Interviewer: The target is the arsenical resistance operon trans-acting repressor ArsD from Natranaerovirga.

Target sequence: MSKIKIDIFGIESYVLGKSCCGKTYCDKNTRTNKESYEEFLEFIGKMDIQDKVDINFIDIVKENLENYEEVKEELKEGAIIPLVYINGVLEFQEGIPSTKIYKKILDQWV

Starting minibinder: GREELIAYLRELLAQAVNESLEVVVMVLLREAGRPQPSEEARRVHVASLEEIAGQVAQRIAEKKAELEAERRN

Predicted structure:
């Protein structure tokens, strides 16, 4: 089986400021995109599947988006960073939902 | 504050020299307009975007320097 490619587009230092779902506020929700990405990497490591995935973070300020035409188009259409692409398909945005991403990975292993 | 951030981002949009940088500034402008659930969340959000706006300004300056260097060669 080939590795599943996961590309996350965001801004390392950006803090979404989004409150927790179902709760009014997360007073300690000061996580940057980089911190959320690192938590996702830790989660994947705990699931012991790092050799089955190819995970990358692309900072849209630091990188040239010229070669990422679909990403530019999604951003122009209002997609909310961070964006999570799985095997070239935009699956999630506005966060890096570790459990949901893991479920998508499992689904592709059949 | 947020109004000053938005004005600065509009200045950066006018200075953007390619589509990639234009898209980034447009993303920041949209993010700056998103409502936040509390005053504390808004301050953190604005501070984050202010830092990023500085990074984008640096990228614009770097790209302008690249284009000037290409003209000389």
């Amino acid at each position: 089986m080939s590795k599943i490619k996961i590309d996350i587009f965001g801004i390392e230092s950006y803090v979404l400021g989004k409150s927790c779902c179902g709760k009014t506020y997360c007073d300690k929700n000061t996580r940057t995109n980089k911190e959320s990405y690192e938590e996702f990497l830790e989660f994947i490591g705990k699931m012991d599947i790092q050799d089955k995935v190819d995970i990358n973070f692309i900072d849209i300020v630091k990188e040239n988006l010229e070669n990422y035409e679909e990403v530019k188009e999604e951003l122009k259409e209002g997609a909310i960073i961070p964006l999570v692409y799985i095997n070239g398909v935009l699956e999630f945005q506005e966060g890096i939902p570790s459990t949901k991403i893991y479920k998508k990975i499992l689904d592709q292993w059949v | 504050g947020r109004e000053e951030l938005i004005a600065y981002l509009r200045e950066l949009l006018a200075q953007a020299v390619n589509e990639s940088l234009e898209v980034v500034v447009m993303v920041l402008l949209r993010e700056a307009g998103r409502p936040q659930p509390s005053e504390e969340a808004r301050r953190v959000h604005v501070a984050s975007l202010e830092e990023i706006a500085g990074q984008v300004a640096q990228r614009i300056a770097e790209k302008k320097a690249e284009l000037e260097a290409e003209r000389r060669n």

Designer: All structures and binding effects here are computed predictions, not experimental findings.

Interviewer: The first round makes V23L, V24L, V27L and V56F in the binder. These valines touch target Ile60, Val61, Leu75 and Lys76. What happens to the interaction?

Designer: It is predicted to loosen, so the starting design remains our reference. The leucines keep their partners and Leu23 adds target Lys72, but Phe56 only grazes Val61, and binder Glu19 loses its salt bridge to Lys72. Together, the new shapes may shift the binder.

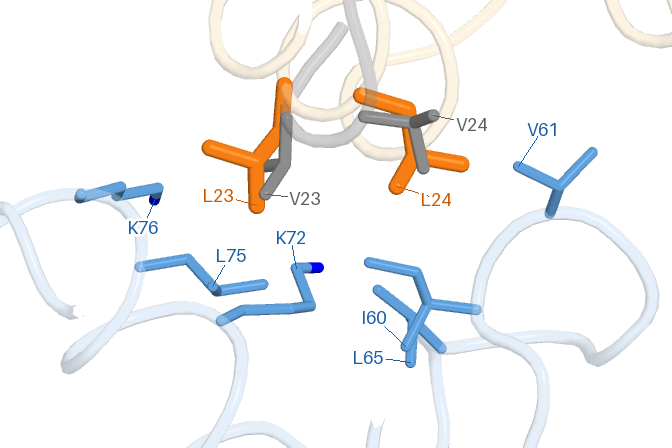
V23L and V24L near target Ile60, Lys72 and Leu75, with old side chains gray, new ones orange and target residues blue. In every panel, a dashed line is a polar contact in that particular model; a bond that most other predictions lack is treated as absent in the text.

Interviewer: Does binding get worse or better with E19L, E31A, S38G and E51I? Binder Glu19 pairs with target Lys72 and Lys76, Glu31 hydrogen-bonds to target Tyr14, and the others lack steady contacts.

Designer: Far worse, most likely, with no reliable binding arrangement predicted. Losing the salt bridges while uncovering Tyr14 could explain it.

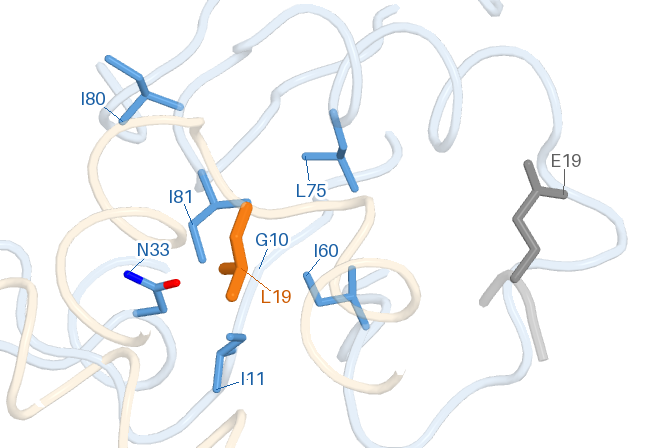
E19L, overlaid on the reference pose, with target Ile60, Leu75 and Ile81.

Interviewer: Does P37K with L49F, E51Q and R59M outperform the reference? Binder Pro37 touches target Ser19 and Tyr25, Leu49 touches Tyr14, and Arg59 hydrogen-bonds to the Val61 backbone.

Designer: No, it is predicted to underperform. Phe49 still meets target Tyr14, but Lys37 has no steady partner and Met59 only rests against Val61. The lost loop contacts and hydrogen bond may both matter.

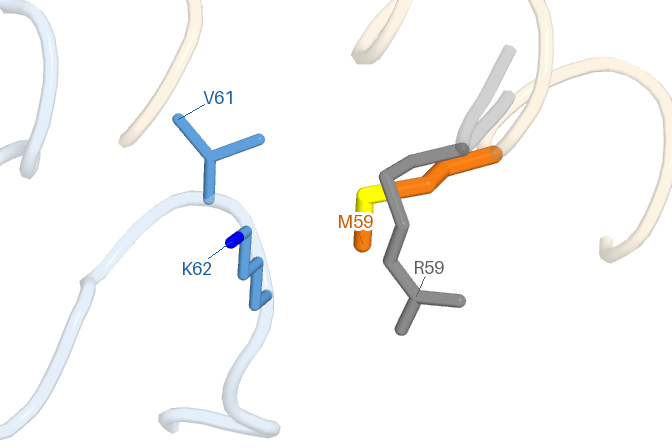
R59M beside target Val61 and Lys62.

Interviewer: Say what Q55M and L67E do to the interaction. Binder Gln55 grazes target Ser13 and Val61, while Leu67 has no lasting contact.

Designer: Nothing notable; the modelled interaction holds and the reference stays. The contacts are unchanged, suggesting that both positions are peripheral.

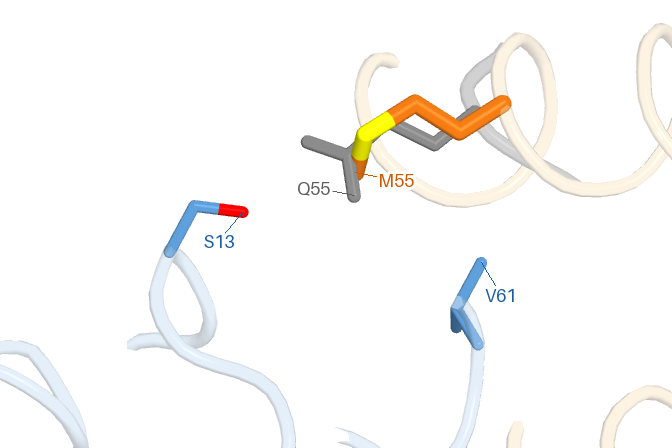
Q55M beside target Ser13 and Val61.

Interviewer: Is binding worse or better with R30A, E40I, L49K and V56A? Binder Arg30 hydrogen-bonds to the backbone of target Leu75, while Leu49 and Val56 touch target Tyr14 and Val61.

Designer: Much worse, most likely. The prediction finds no settled placement. The alanines may strip away useful contacts, while lysine puts a charge where a nonpolar side chain sat.

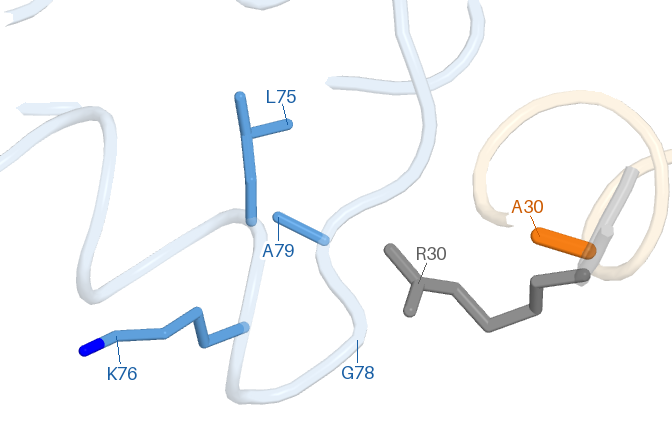
R30A, overlaid on the reference pose, near target Leu75 and Gly78.

Interviewer: Does E31I with R34E, L49I and V56I beat the reference? Binder Glu31 and Leu49 touch target Tyr14, loop residue Arg34 pairs with target Glu94, and Val56 meets target Val61.

Designer: No, they are predicted to perform alike, so nothing carries forward. Ile31 lies against target Tyr14 and Ile81, Glu34 hydrogen-bonds to Tyr14, and Ile56 keeps Val61. The salt bridge goes, and binder His45 and Ile49 leave Tyr14, so gains and losses may cancel.

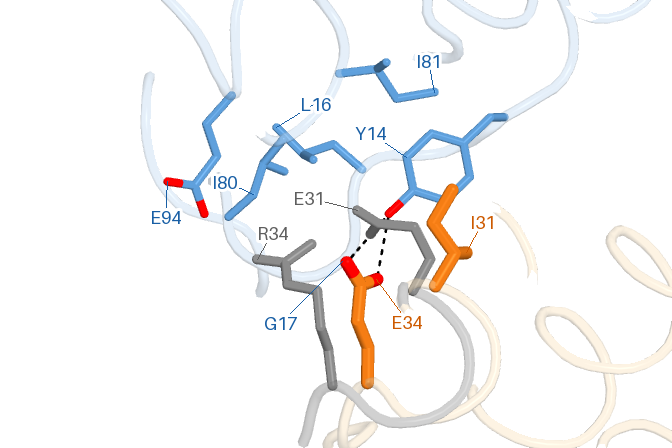
R34E and E31I with target Tyr14, Ile81 and Glu94.

Interviewer: What do S20A and E31P do? In the binder's second helix, Ser20 hydrogen-bonds to the backbone of target Leu65, and Glu31 to target Tyr14.

Designer: They greatly loosen the predicted interaction, leaving no dependable pose. Neither new side chain can make those bonds, and proline, lacking a backbone amide hydrogen, may disturb the helix.

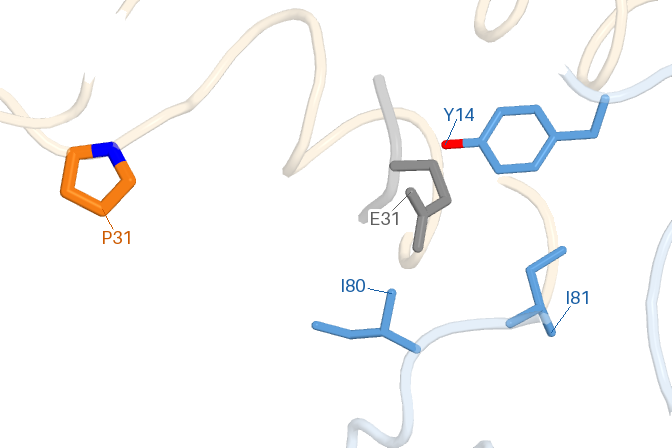
E31P, overlaid on the reference pose, near target Tyr14 and Ile81.

Interviewer: Can you tell me whether R34I, Q36S, E40Y and S48I make binding worse or better? Binder Arg34 pairs with target Glu94, while Gln36 and Ser48 skim the target loop from Ser13 to Lys18.

Designer: Far worse, most likely. With no convincing complex, the cause is unclear. An earlier round tolerates losing that salt bridge, so crowding at binder position 48 is one suspect.

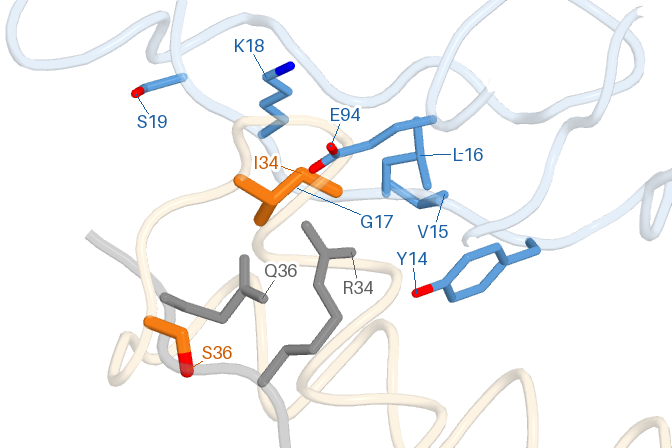
R34I and Q36S with target Leu16, Lys18 and Glu94.

Interviewer: Does M26R with E31K, Q36M and V44A outperform the reference? Of these, only binder Met26 and Glu31 make firm contacts, with target Lys76 and Tyr14 respectively.

Designer: No, predicted binding is similar and the reference stands. Arg26 lets go of Lys76, while Lys31 lies along target Tyr14 and Ile81. Position 31 may need carbon atoms against the ring more than a particular charge.

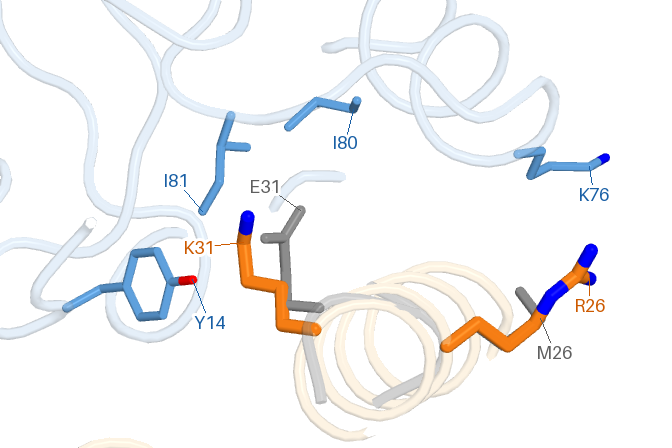
E31K and M26R with target Tyr14, Lys76 and Ile81.

Interviewer: Say what V24W and S48Y do. Binder Val24 sits against target Ile60, and Ser48 brushes target Ser13 to Val15.

Designer: They loosen the computed interaction sharply, and the binder's placement becomes uncertain. Large aromatic rings probably lack room at one or both sites.

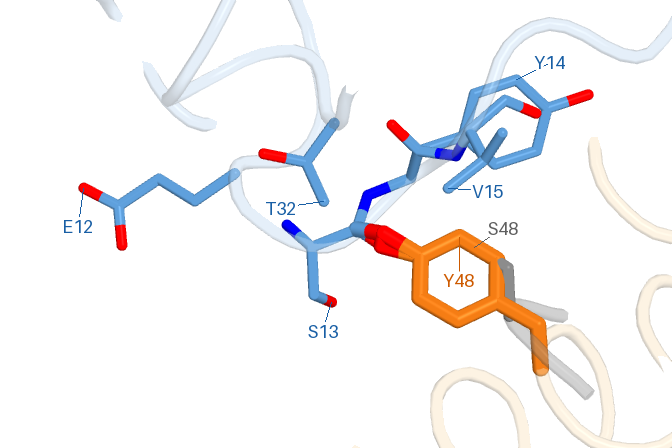
S48Y beside target Ser13, Tyr14 and Val15.

Interviewer: Is binding worse or better with V24P, L28W, Q36H and S38G? Binder Val24 touches target Ile60, Leu28 grazes target Ile11, and Gln36 skims target Leu16 to Lys18.

Designer: Much worse, most likely, without a trustworthy pose. Proline may break the second helix and tryptophan may crowd its surroundings, but these effects cannot be separated.

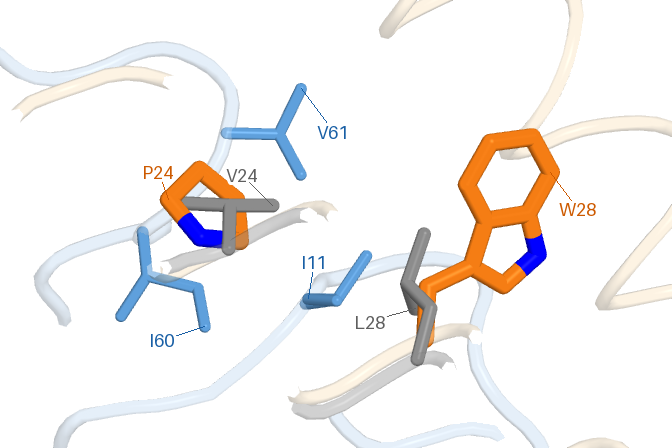
V24P and L28W with target Ile11, Ile60 and Val61.

Interviewer: Does R30M with P37H, H45V and V56M beat the reference? The old residues' partners include target Leu75, Tyr25, Tyr14 and Val61, respectively.

Designer: No, it is predicted to fall far short, and no clear complex emerges. Methionine and valine cannot reproduce the side-chain hydrogen bonds of binder Arg30 and His45, which may contribute.

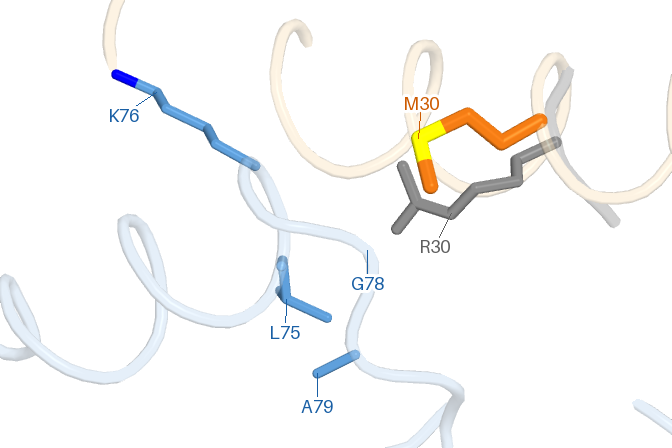
R30M near target Leu75, Lys76 and Gly78.

Interviewer: What do V23I and H45Q do to the interaction? Binder Val23 touches target Leu75 and Lys76, and His45, in the third helix, hydrogen-bonds to target Tyr14.

Designer: They are predicted to tighten it, and both enter the reference. Ile23 also reaches target Lys72, Gln45 keeps the bond and packing with Tyr14, and binder Val27 gains target Ile60. Isoleucine may fill more space while preserving valine's branching, though neither replacement can take sole credit.

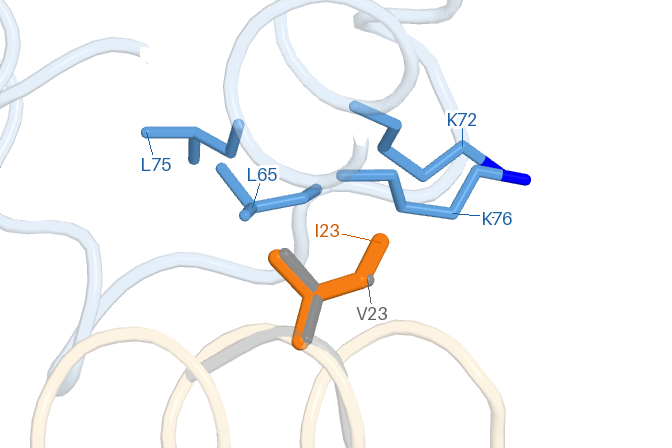
V23I among target Leu65, Lys72, Leu75 and Lys76.

Interviewer: Do V24Y, V27F, S48I and Q55S make binding worse or better? In this reference, binder Val27 nestles among target Ile60, Leu75 and Ile81, and Ser48 hydrogen-bonds to the target backbone at Ser13 and Val15.

Designer: Far worse, most likely, with no well-defined arrangement. The rings may overfill the hydrophobic patch, and isoleucine lacks serine's hydroxyl for those bonds.

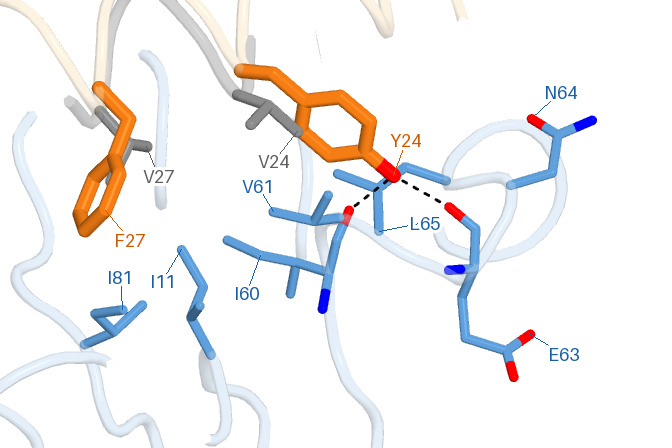
V27F and V24Y with target Ile60, Val61 and Ile81.

Interviewer: Does L28M with E31K, V44I and R59H outperform the reference? Binder Leu28 grazes target Ile11, and the others contact target Tyr14, Val15 and Val61, respectively.

Designer: No, it underperforms in the prediction. Lys31 touches Tyr14 and bonds to the Val15 backbone, but binder Gln45 loses Tyr14, and His59 meets Val61 without a hydrogen bond. Those losses may outweigh the gain.

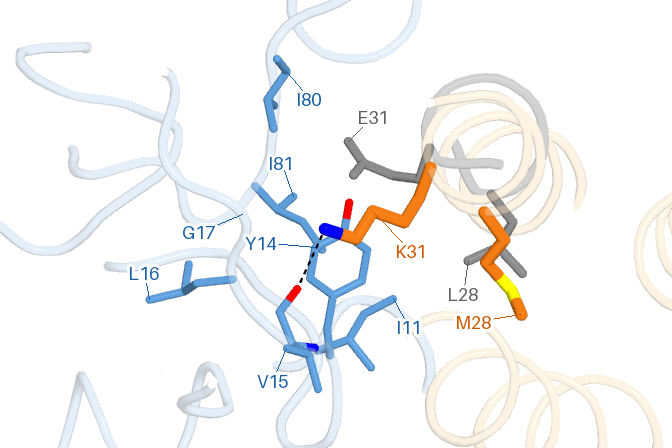
E31K and L28M with target Ile11, Tyr14 and Val15.

Interviewer: Say what I23E and Q55E do. Binder Ile23 rests against target Lys72, Leu75 and Lys76, while Gln55 hardly reaches the target.

Designer: They loosen the modelled interaction. Glu23 bonds to the Lys76 backbone but forms no salt bridge and leaves Lys72, and binder Val27 loses target Ile81. Despite the nearby lysines, this site seems to prefer a hydrophobic partner.

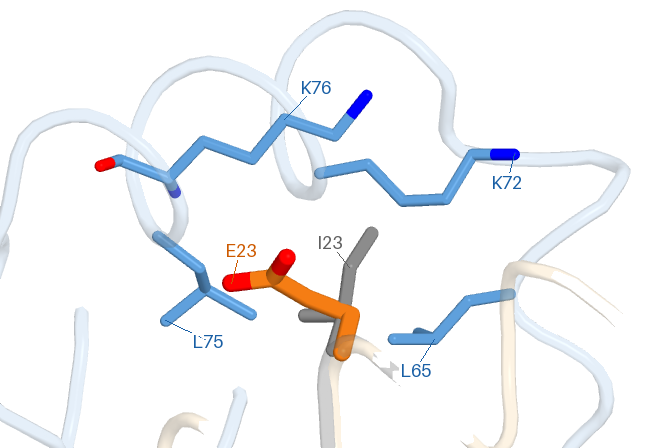
I23E among target Lys72, Leu75 and Lys76.

Interviewer: Is binding worse or better with E19D, I23V, Q45N and A61P? Binder Glu19 and Ile23 contact target Lys72 and Lys76, Gln45 meets target Tyr14, and Ala61 has no steady partner.

Designer: Worse, most likely. Asp19 keeps the salt bridges but lies near the negative charge of target Glu69, and Asn45 bonds to Tyr14 without packing against it. Shorter side chains may fit less snugly, and proline may strain the third helix.

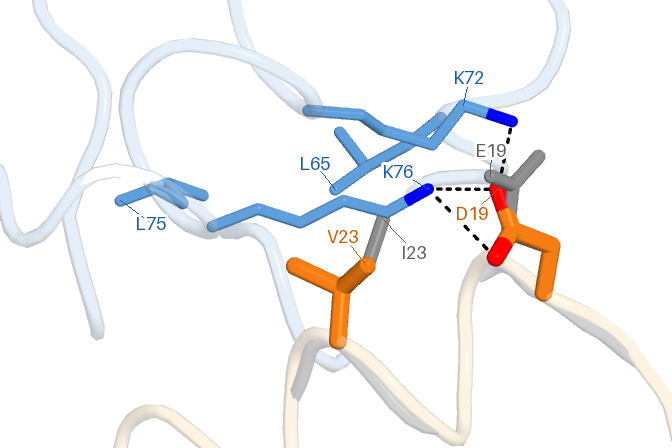
I23V and E19D with target Lys72, Leu75 and Lys76.

Interviewer: Does E3R with V17P, S20E and V44I outperform the reference? Binder Ser20 bonds to the backbone of target Leu65, Val44 touches target Val15, and the others lack steady contacts.

Designer: Yes, it is predicted to outperform, and all four carry forward. Glu20 lies against target Leu65, Glu66 and Lys72, forming a salt bridge with the lysine. Ile44 keeps Val15, while Arg3 and the loop's Pro17 stay off the target. Glu20 is the likeliest contributor, though its effect is not isolated.

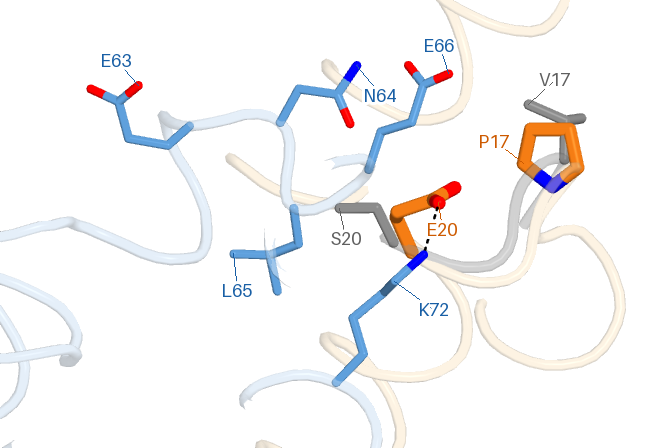
S20E and V17P with target Leu65, Glu66 and Lys72.

Interviewer: What do E19I, E20K, R34E and R59D do? The binder's Glu19 and Glu20 engage target lysines, Arg34 pairs with target Glu94, and Arg59 bonds to the target backbone at Val61 and Lys62.

Designer: They are expected to loosen the interaction. Lys20 finds new backbone bonds, but Ile19 loses contact and Asp59 scarcely reaches Val61. Glu34 pairs with target Lys18 yet sits near the like-charged Glu94. Poorer charge matching overall is a plausible cause.

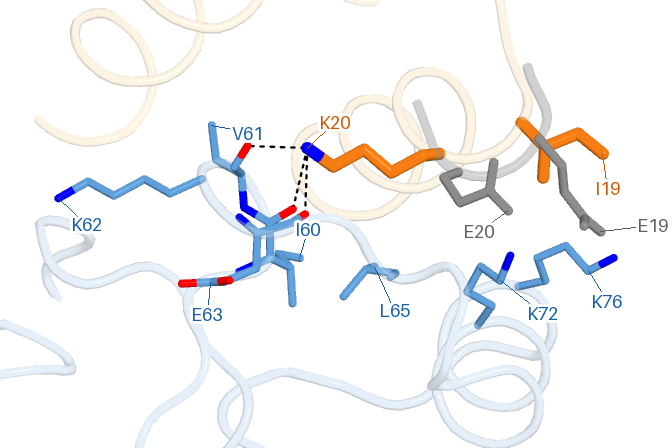
E20K and E19I with target Val61, Leu65, Lys72 and Lys76.

Interviewer: Which design comes out best?

Designer: The one carrying E3R, V17P, S20E, V23I, V44I and H45Q. It is predicted to bind far better than the start, with a confidently modelled interface.

Its sequence: GRRELIAYLRELLAQAPNEELEIVVMVLLREAGRPQPSEEARRIQVASLEEIAGQVAQRIAEKKAELEAERRN

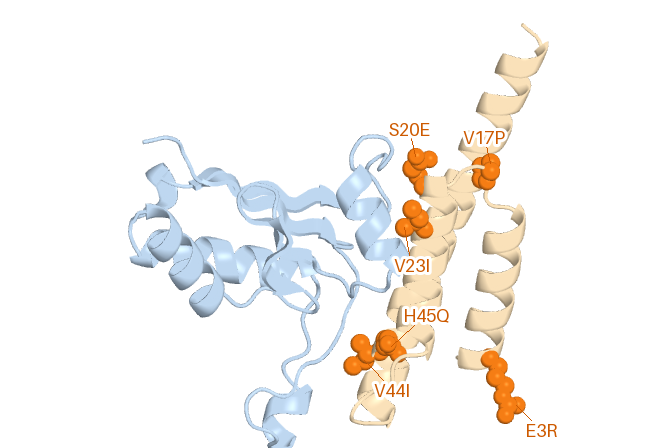
The final complex, with the target pale blue, the binder pale orange and side chains that differ from the start as orange spheres.

Interviewer: What does this target want from a binder?

Designer: On the binder's second helix, the predictions favor glutamates at 19 and 20 facing the target's Lys72 and Lys76 region, and compact, branched Ile23 and Val27 around target Leu75. Target Tyr14 is best surrounded, here by hydrogen bonds from binder Glu31 and Gln45 and nonpolar contacts from Leu49 and Ile52, although position 31 also tolerates isoleucine or lysine in some combinations. Binder Arg30, Ser48 and Arg59 supply hydrogen bonds to the target backbone, while Ile44 and Val56 cover target Val15 and Val61.

The predictions disfavor variants with aromatic rings at binder positions 24, 27 or 48, isoleucine at 48, glutamate at 23, nonpolar residues at 19, or proline within a helix. Because the replacements come in groups, each single-position preference remains an inference.